A binder for the molybdopterin synthase sulfur carrier subunit faces a surface of mixed chemistry. Hydrophobic side chains on the target's strands lie beside charged residues and loops with exposed backbone. The problem is to cover the nonpolar surface without leaving polar groups cut off from both water and a partner.

Target sequence: MSASTIRTTMTVGVLFFAQLRDRVGADELAVSLPSGSTGADLVEWLSQRDPTVRDLLRVSRLAINGEYAARDRVLHNGDEAAVIPPVSGG

Starting minibinder, 74 residues: PINKRIIELFDKLAEEMSMEDAIGFLNKLLRVARGVTEEGIESLQRAFSEMEGVSDESEELFNEVIEALRERLQ

Modelled complex:
């Protein structure tokens, strides 16, 4: 059975909070990533899409499906990623 | 919908408590929202009631989130 379905991409839902929401201009985004991508890959994808928020994304916390996640956490199709910037004076 | 309300509640709680406590509650809320049960809703209500320094506005937002979750009970 070599005809197993090959999932070359997956979709992750991303929620933006606080100042990230204002700067991105959206509450949420659906992101398509190669299967096997990690949190770091998601952050890089977002950074390439909008370079103006790269530095903020670098210091933001990531929670996957309601659990804090390190950047090397492997993501799966249908995951929900909360990207939470630090509280700062702007 | 319900995601907008969750985000609004979190942004308000983050003004009223430590970021660690606000994110902890957010994580619990997001976990319950992925598969809503009466037990999950009760767990959220208990956790919310134990938080100190919560404003009336945050309580109103939380109640709105709970009502939206109840519409999704499995």
């Amino acid at each position: 059975m070599s005809a197993s379905t090959i999932r070359t991409t997956m979709t992750v839902g991303v929620l933006f909070f606080a100042q990230l929401r204002d700067r991105v201009g959206a509450d949420e985004l659906a992101v398509s990533l190669p299967s096997g991508s990690t949190g770091a890959d998601l952050v890089e994808w977002l950074s390439q899409r909008d370079p103006t928020v790269r530095d903020l994304l670098r210091v933001s916390r990531l929670a996957i499906n309601g659990e804090y996640a390190a950047r090397d956490r492997v993501l799966h199709n249908g995951d929900e990623a909360a990207v939470i910037p630090p509280v700062s004076g702007g | 919908p319900i995601n907008k309300r969750i985000i609004e509640l979190f942004d308000k709680l983050a003004e009223e408590m430590s970021m660690e406590d606000a994110i902890g509650f957010l994580n619990k809320l997001l976990r319950v929202a992925r598969g809503v049960t009466e037990e999950g809703i009760e767990s959220l209500q208990r956790a919310f009631s134990e938080m100190e320094g919560v404003s009336d506005e945050s309580e109103e937002l939380f109640n709105e989130v709970i009502e939206a979750l109840r519409e999704r009970l499995q």

The binder meets the target through its first two helices. Each mutant is made from the best design so far, called the baseline, and compared with it. All structures and binding effects here come from computation, not experiment.

## Mutant 1: position 8

The binder receives arginine in place of Glu8, a first-helix residue that only grazes the target's Arg21. With this mutation, it is predicted to bind about as tightly as before. Arg8 makes no lasting contact, which suggests that this position is too peripheral for its charge to matter much. The baseline keeps Glu8.

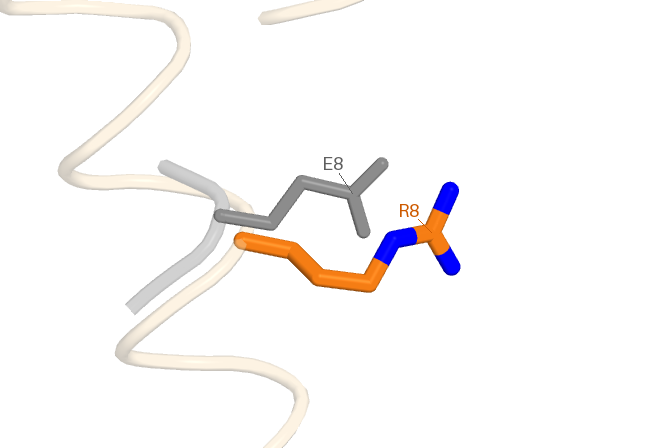
Arginine (orange) in place of binder Glu8 (gray), with no target residue, otherwise blue, near enough to draw. Here and below, any dashes link polar atoms that lie close in one sampled model; the text counts only contacts that most of the models share.

## Mutant 2: position 11

Valine goes in place of Asp11, which reaches from the first helix to hydrogen-bond with the backbone of target Ala18 and form a salt bridge with target Arg21. The computed result is a large step back from the baseline. No reliable bound arrangement emerges, perhaps because valine has no polar group to offer the target's backbone. Asp11 stays.

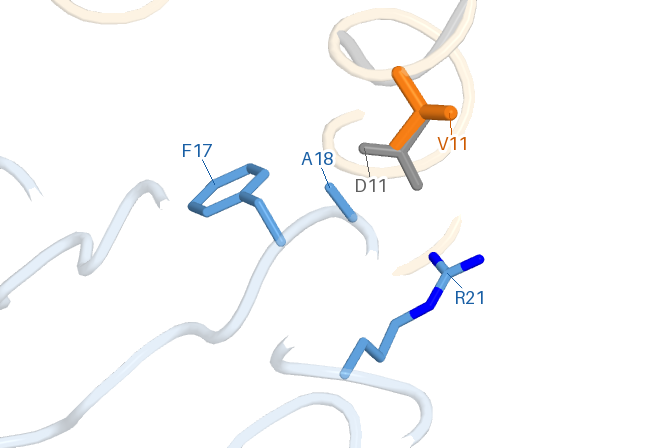
Valine in place of binder Asp11, overlaid on the earlier pose beside target Phe17, Ala18 and Arg21.

## Mutant 3: position 14

This mutant has isoleucine in place of Ala14, a first-helix residue with no consistent target contact. The predicted effect on binding is strongly favorable. Ile14 rests against Val87 in a target loop, so the larger hydrophobic side chain probably spans a gap that alanine cannot. The mutant becomes the baseline.

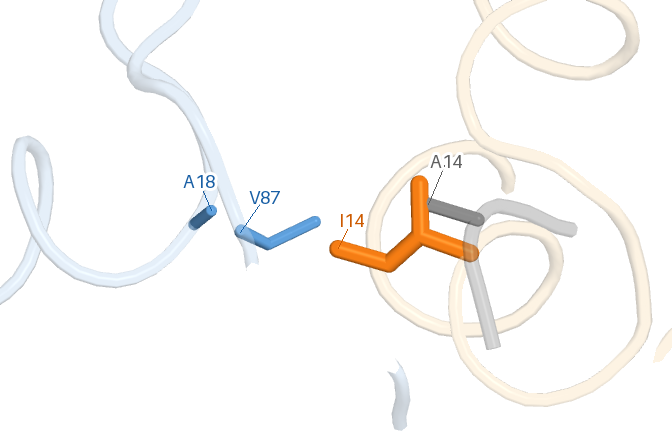
Isoleucine in place of binder Ala14, with target Ala18 and Val87.

## Mutant 4: position 4

Asparagine is put in place of Lys4, which forms a salt bridge from early in the first helix to target Asp27. Predicted affinity falls steeply. The binder cannot be placed with confidence, and a plausible cause is that short, neutral asparagine cannot replace the charge pair. Lys4 is retained.

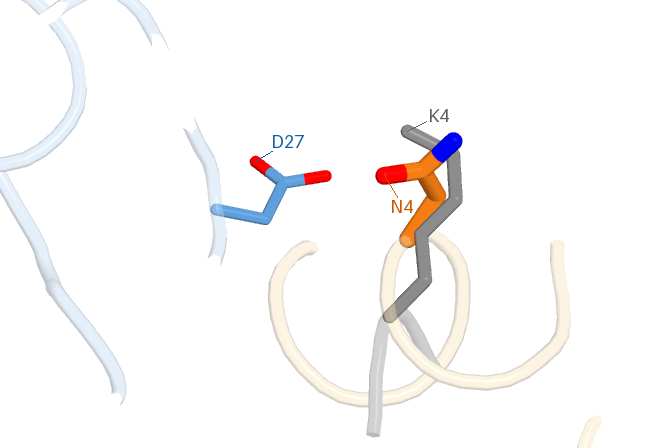
Asparagine in place of binder Lys4, with target Asp27.

## Mutant 5: position 7

The first helix takes methionine in place of Ile7, which nestles among the target's Leu15, Phe17, Arg21 and Asp27. This yields a binder expected to grip far less firmly than the baseline. Its position on the target is uncertain. Both residues are hydrophobic, so the compact, branched shape of isoleucine may be what counts. Ile7 stays.

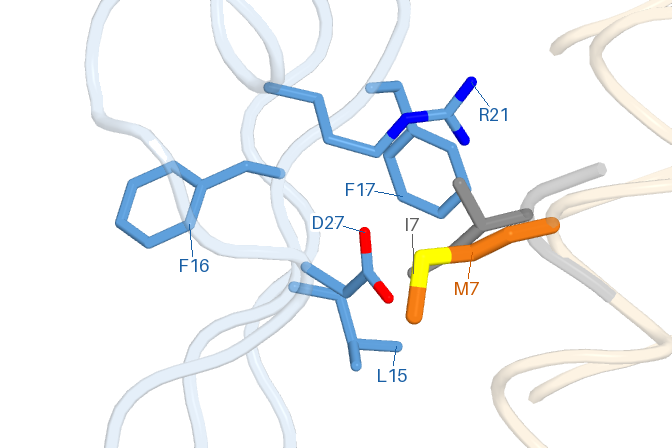
Methionine in place of binder Ile7, with target Leu15, Phe17, Arg21 and Asp27.

## Mutant 6: position 26

On the second helix, histidine goes in place of Leu26, which lies against the target's strand residues Phe17 and Ile84. With histidine, the binder is predicted to bind much less tightly. No dependable complex results, and a polar ring probably suits these two hydrophobic neighbors poorly. The mutation is dropped.

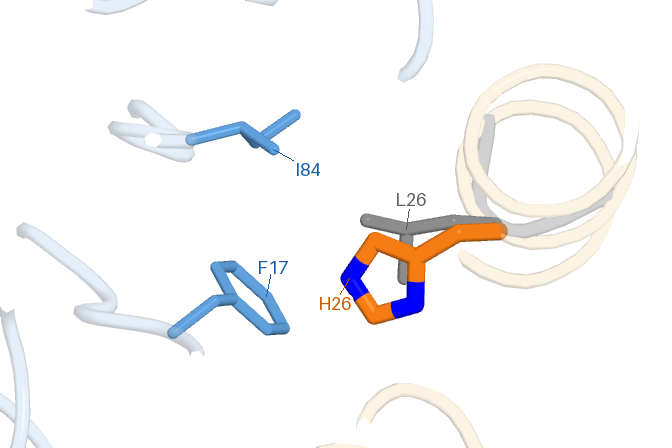
Histidine in place of binder Leu26, overlaid on the earlier pose beside target Phe17 and Ile84.

## Mutant 7: position 11

Here asparagine stands in place of Asp11, the binder's partner for the target's Ala18 backbone and Arg21 side chain. The prediction is an improvement on the baseline. Asn11 keeps the backbone hydrogen bond and gives up the salt bridge. Read alongside the valine mutant, this suggests that the hydrogen bond matters more than the charge. Asn11 is carried forward.

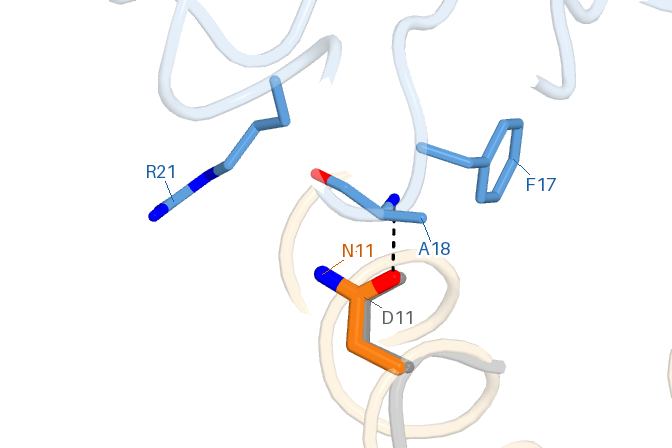
Asparagine in place of binder Asp11, with target Phe17, Ala18 and Arg21.

## Mutant 8: position 17

The loop between the binder's first two helices gets isoleucine in place of Met17, which has no stable contact with the target. The computed effect on binding is strongly unfavorable. Ile17 has no such contact either, so the interface does not explain the result. The baseline keeps Met17.

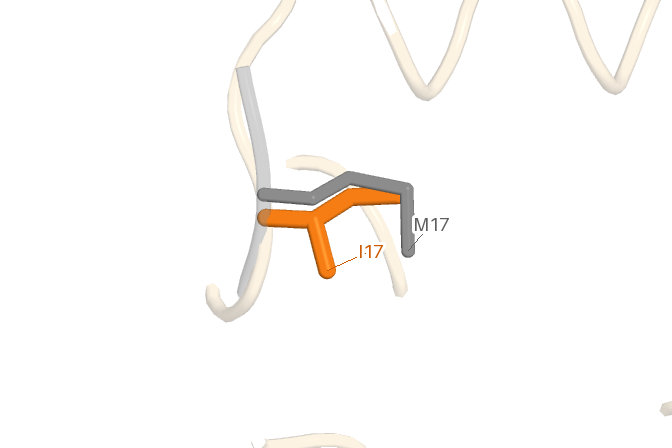
Isoleucine in place of binder Met17, with no target residue near enough to draw.

## Mutant 9: position 10

Tyrosine goes in place of Phe10, whose ring projects from the first helix onto target Phe17 and Ile84. Predicted affinity rises. Tyr10 touches the same two residues, and binder Met19 gains a contact with target Pro86. The added hydroxyl shows no hydrogen bond to the target, so a subtle change in seating may be responsible. Tyr10 joins the baseline.

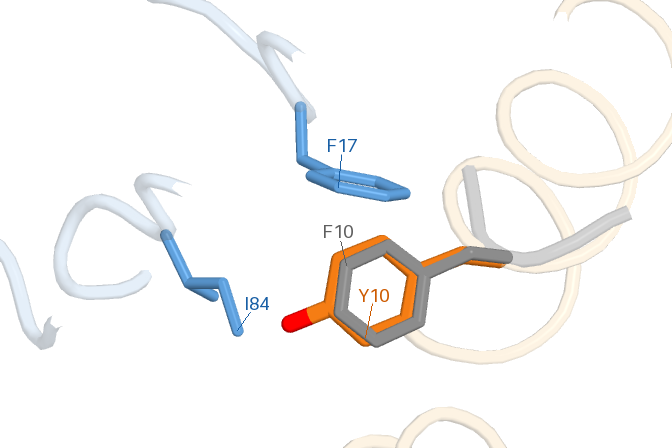
Tyrosine in place of binder Phe10, with target Phe17 and Ile84.

## Mutant 10: position 10

The binder now receives arginine in place of Tyr10, the ring covering target Phe17 and Ile84. Its modelled grip is far weaker than the baseline's. No trustworthy binding mode is found, probably because a charged group is costly to bury against this nonpolar patch. Tyr10 stays.

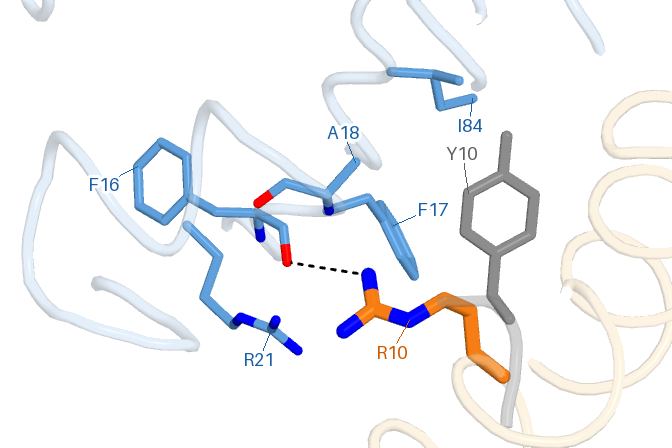
Arginine in place of binder Tyr10, with target Phe17, Ala18, Arg21 and Ile84.

## Mutant 11: position 26

Tyrosine is put in place of Leu26, the second helix's contact with target Phe17 and Ile84. With this mutation, the binder is expected to bind far less tightly. Its placement is again unresolved. Together with histidine, tyrosine suggests that this space suits an aliphatic side chain better than a rigid ring bearing polar atoms. Leu26 is retained.

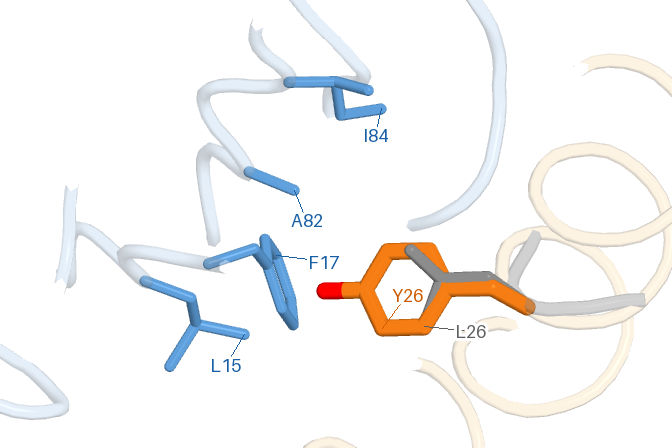
Tyrosine in place of binder Leu26, with target Leu15, Phe17, Ala82 and Ile84.

## Mutant 12: position 30

This mutant has lysine in place of Leu30, a second-helix residue that lightly brushes target Leu15, Gly66, Glu80 and Ala82. The prediction is a severe regression from the baseline, with no well-defined complex. Although target Glu80 offers an opposite charge, the surroundings are mostly nonpolar and may deprive lysine of water. Leu30 stays.

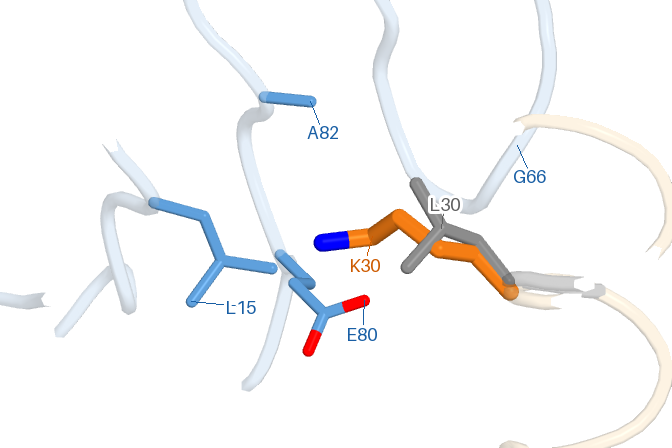
Lysine in place of binder Leu30, overlaid on the earlier pose beside target Leu15, Gly66, Glu80 and Ala82.

## Mutant 13: positions 12, 19, 24 and 27

The first helix takes serine in place of Lys12, while the second takes glutamine in place of Met19, glutamate in place of Gly24 and leucine in place of Asn27. Beforehand, Met19 touches target Pro86 and Val87, Asn27 touches target Gly66, and the other two have no regular partner. The combined effect on predicted binding is favorable.

Gln19 still leans on target Val87 and adds hydrogen bonds to the target's backbone at Pro85 and Val87. Leu27 reaches target Tyr68 as well as Gly66, while Ser12 and Glu24 make no lasting contact. Either the backbone bonds or the added nonpolar contact could help, but no single mutation can be credited. All four enter the baseline.

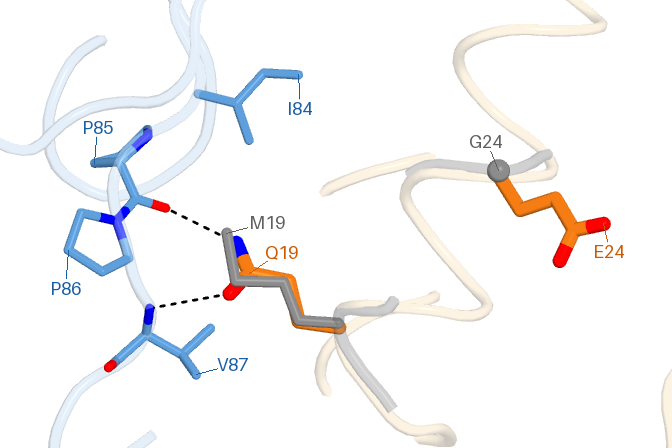
Glutamine in place of binder Met19 and glutamate in place of binder Gly24, with target Ile84, Pro85, Pro86 and Val87.

## Mutant 14: position 20

Phenylalanine goes in place of Glu20 on the second helix. This glutamate pairs with target Arg61 and Tyr68 in the starting design, but has no persistent contact in the current baseline. Predicted affinity is about level. Phe20 finds no partner either, so the position seems to contribute little at this stage. Glu20 is kept.

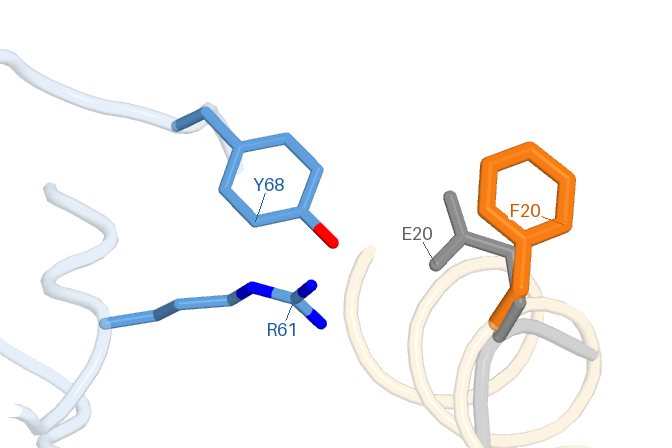
Phenylalanine in place of binder Glu20, with target Arg61 and Tyr68.

## Mutant 15: positions 10, 11, 19 and 34

The binder receives isoleucine in place of Tyr10, tyrosine in place of Asn11, phenylalanine in place of Gln19 and asparagine in place of Arg34. Tyr10 covers target Phe17 and Ile84. The other three hydrogen-bond to the target: Asn11 to the Ala18 backbone, Gln19 to the Pro85 and Val87 backbone, and Arg34, on the second helix, to Asn65. The set yields a binder predicted to hold on far less firmly.

The binder shifts, and those hydrogen bonds disappear. Ile10 touches only target Phe17, Tyr11 meets target Phe17 and Arg21, Phe19 lies on target Ala18, Ile84 and Val87, and Asn34 rests on target Asn65. Among other changes, binder Asn3 gains a hydrogen bond to target Glu80, and binder Ile23 leaves target Arg61. The new packing apparently fails to repay what is lost, though the blame cannot be apportioned. None is kept.

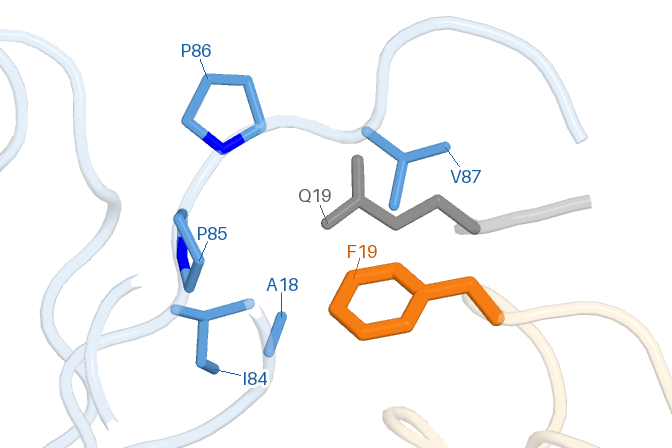
Phenylalanine in place of binder Gln19, with target Ala18, Ile84, Pro85, Pro86 and Val87.

## Mutant 16: position 23

Methionine stands in place of Ile23, a second-helix residue touching target Arg61, Tyr68 and Ile84. With methionine, the binder is predicted to bind about as tightly. Met23 loses the Tyr68 contact but keeps the other two, suggesting more tolerance of shape here than at binder position 7. The baseline retains Ile23.

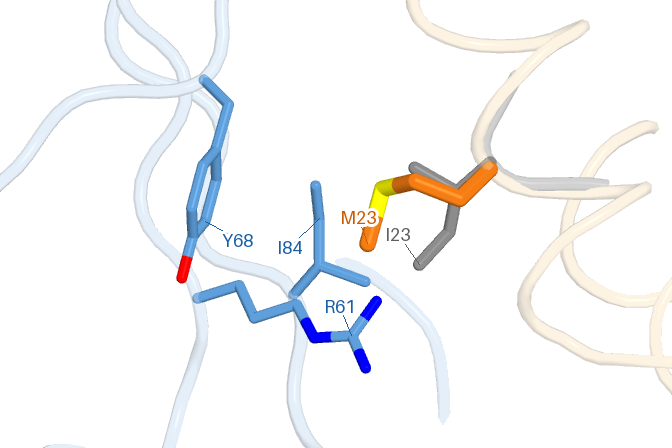
Methionine in place of binder Ile23, with target Arg61, Tyr68 and Ile84.

## Mutant 17: position 10

Asparagine is put in place of Tyr10, which spans target Phe17 and Ile84. The computed outcome is a large regression. Asn10 reaches only Phe17, and among several changes elsewhere, binder Gln19 loses its hydrogen bond to the backbone of target Pro85. A small polar side chain probably leaves too much of the hydrophobic patch uncovered. Tyr10 stays.

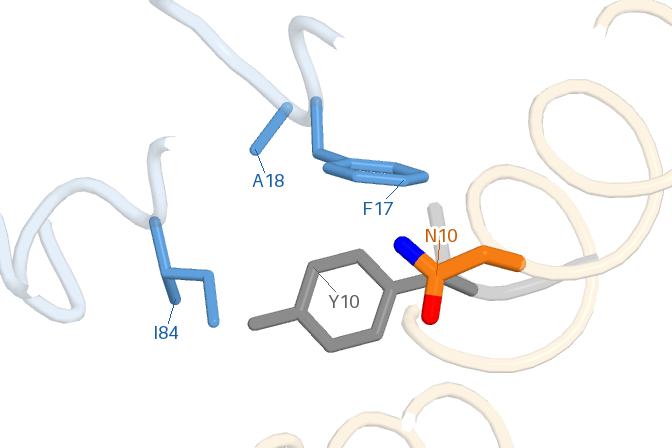
Asparagine in place of binder Tyr10, with target Phe17, Ala18 and Ile84.

## Mutant 18: positions 3, 10, 20 and 31

This mutant combines methionine in place of Asn3, tryptophan in place of Tyr10, isoleucine in place of Glu20 and asparagine in place of Arg31. On the first helix, Asn3 touches target Leu15 and hydrogen-bonds to target Glu28, and Tyr10 covers target Phe17 and Ile84. On the second, Glu20 has no firm partner, and Arg31 hydrogen-bonds to the backbone of target Gly66.

The predicted effect is strongly unfavorable, and the complex is too uncertain to show new contacts. Tryptophan may be too bulky, or the lost polar side chains may matter, but these causes cannot be separated. The baseline is unchanged.

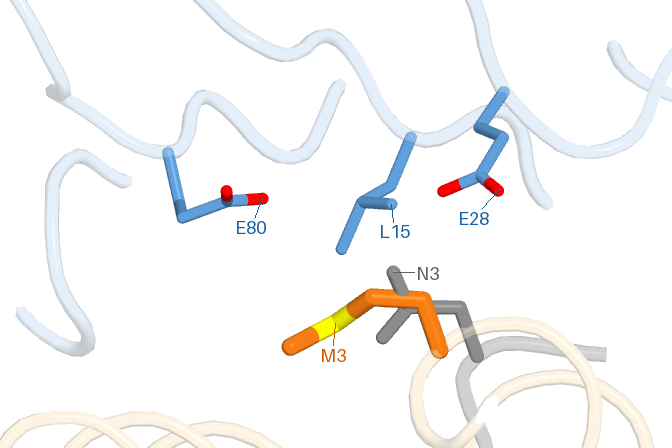
Methionine in place of binder Asn3, with target Leu15, Glu28 and Glu80.

## Mutant 19: position 31

Leucine goes in place of Arg31, which lies against target Gly66 and hydrogen-bonds to its backbone. Predicted affinity stays about the same. Leu31 only skims target Asn65 and Gly66. Elsewhere, binder Lys4 regains a salt bridge with target Asp27, and binder Asn3 loses its packing against target Glu28. The arginine's hydrogen bond therefore seems dispensable, or its loss is offset. Arg31 is kept.

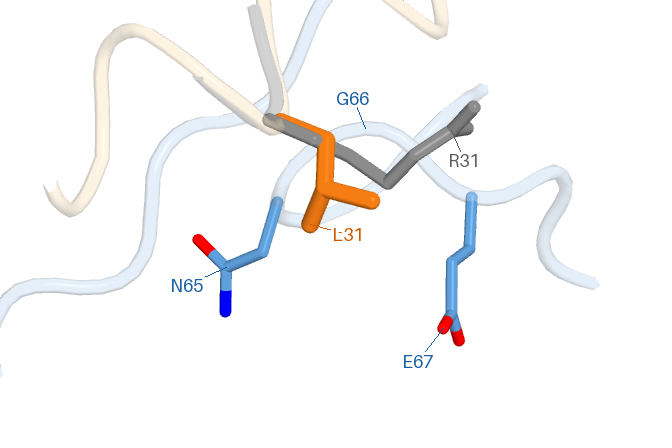
Leucine in place of binder Arg31, with target Asn65, Gly66 and Glu67.

## What the predictions favor

The best design overall is mutant 13: PINKRIIELYNSLIEEMSQEDAIEFLLKLLRVARGVTEEGIESLQRAFSEMEGVSDESEELFNEVIEALRERLQ

It differs from the start at Tyr10, Asn11, Ser12, Ile14, Gln19, Glu24 and Leu27. Its predicted binding is far better, and its interface is modelled with confidence.

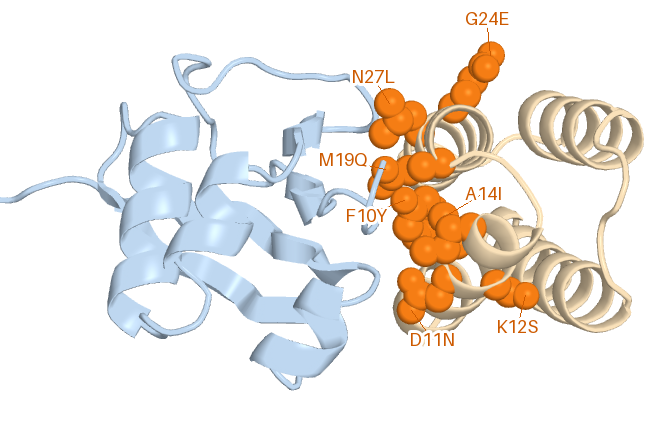
The whole final complex, with the target pale blue, the binder pale orange and side chains that differ from the start as orange spheres.

The predictions favor a closely fitted hydrophobic center over the target's Phe17 and Ile84. On the binder, that means branched isoleucine at position 7, leucine at 26 and an aromatic ring at 10, where tyrosine does best among those tried. Isoleucine is also much preferred to alanine at 14, although its contact with target Val87 is not a steady feature of the final model.

Around this center, the predictions favor neutral amides that hydrogen-bond to the target's loop backbone: binder Asn11 and, less certainly, Gln19, which like Leu27 helps only as far as a combined mutant can show. They also favor keeping binder Lys4 near target Asp27. Binder positions 8, 20, 23 and 31 each tolerate the one substitution tested alone.

The changes to avoid in the binder are charged or small polar residues at 10, polar rings at 26, methionine at 7, valine at 11 and asparagine at 4. Lysine at 30 and isoleucine at 17 also bring large predicted losses, so a residue that makes little contact with this target is not necessarily free to change.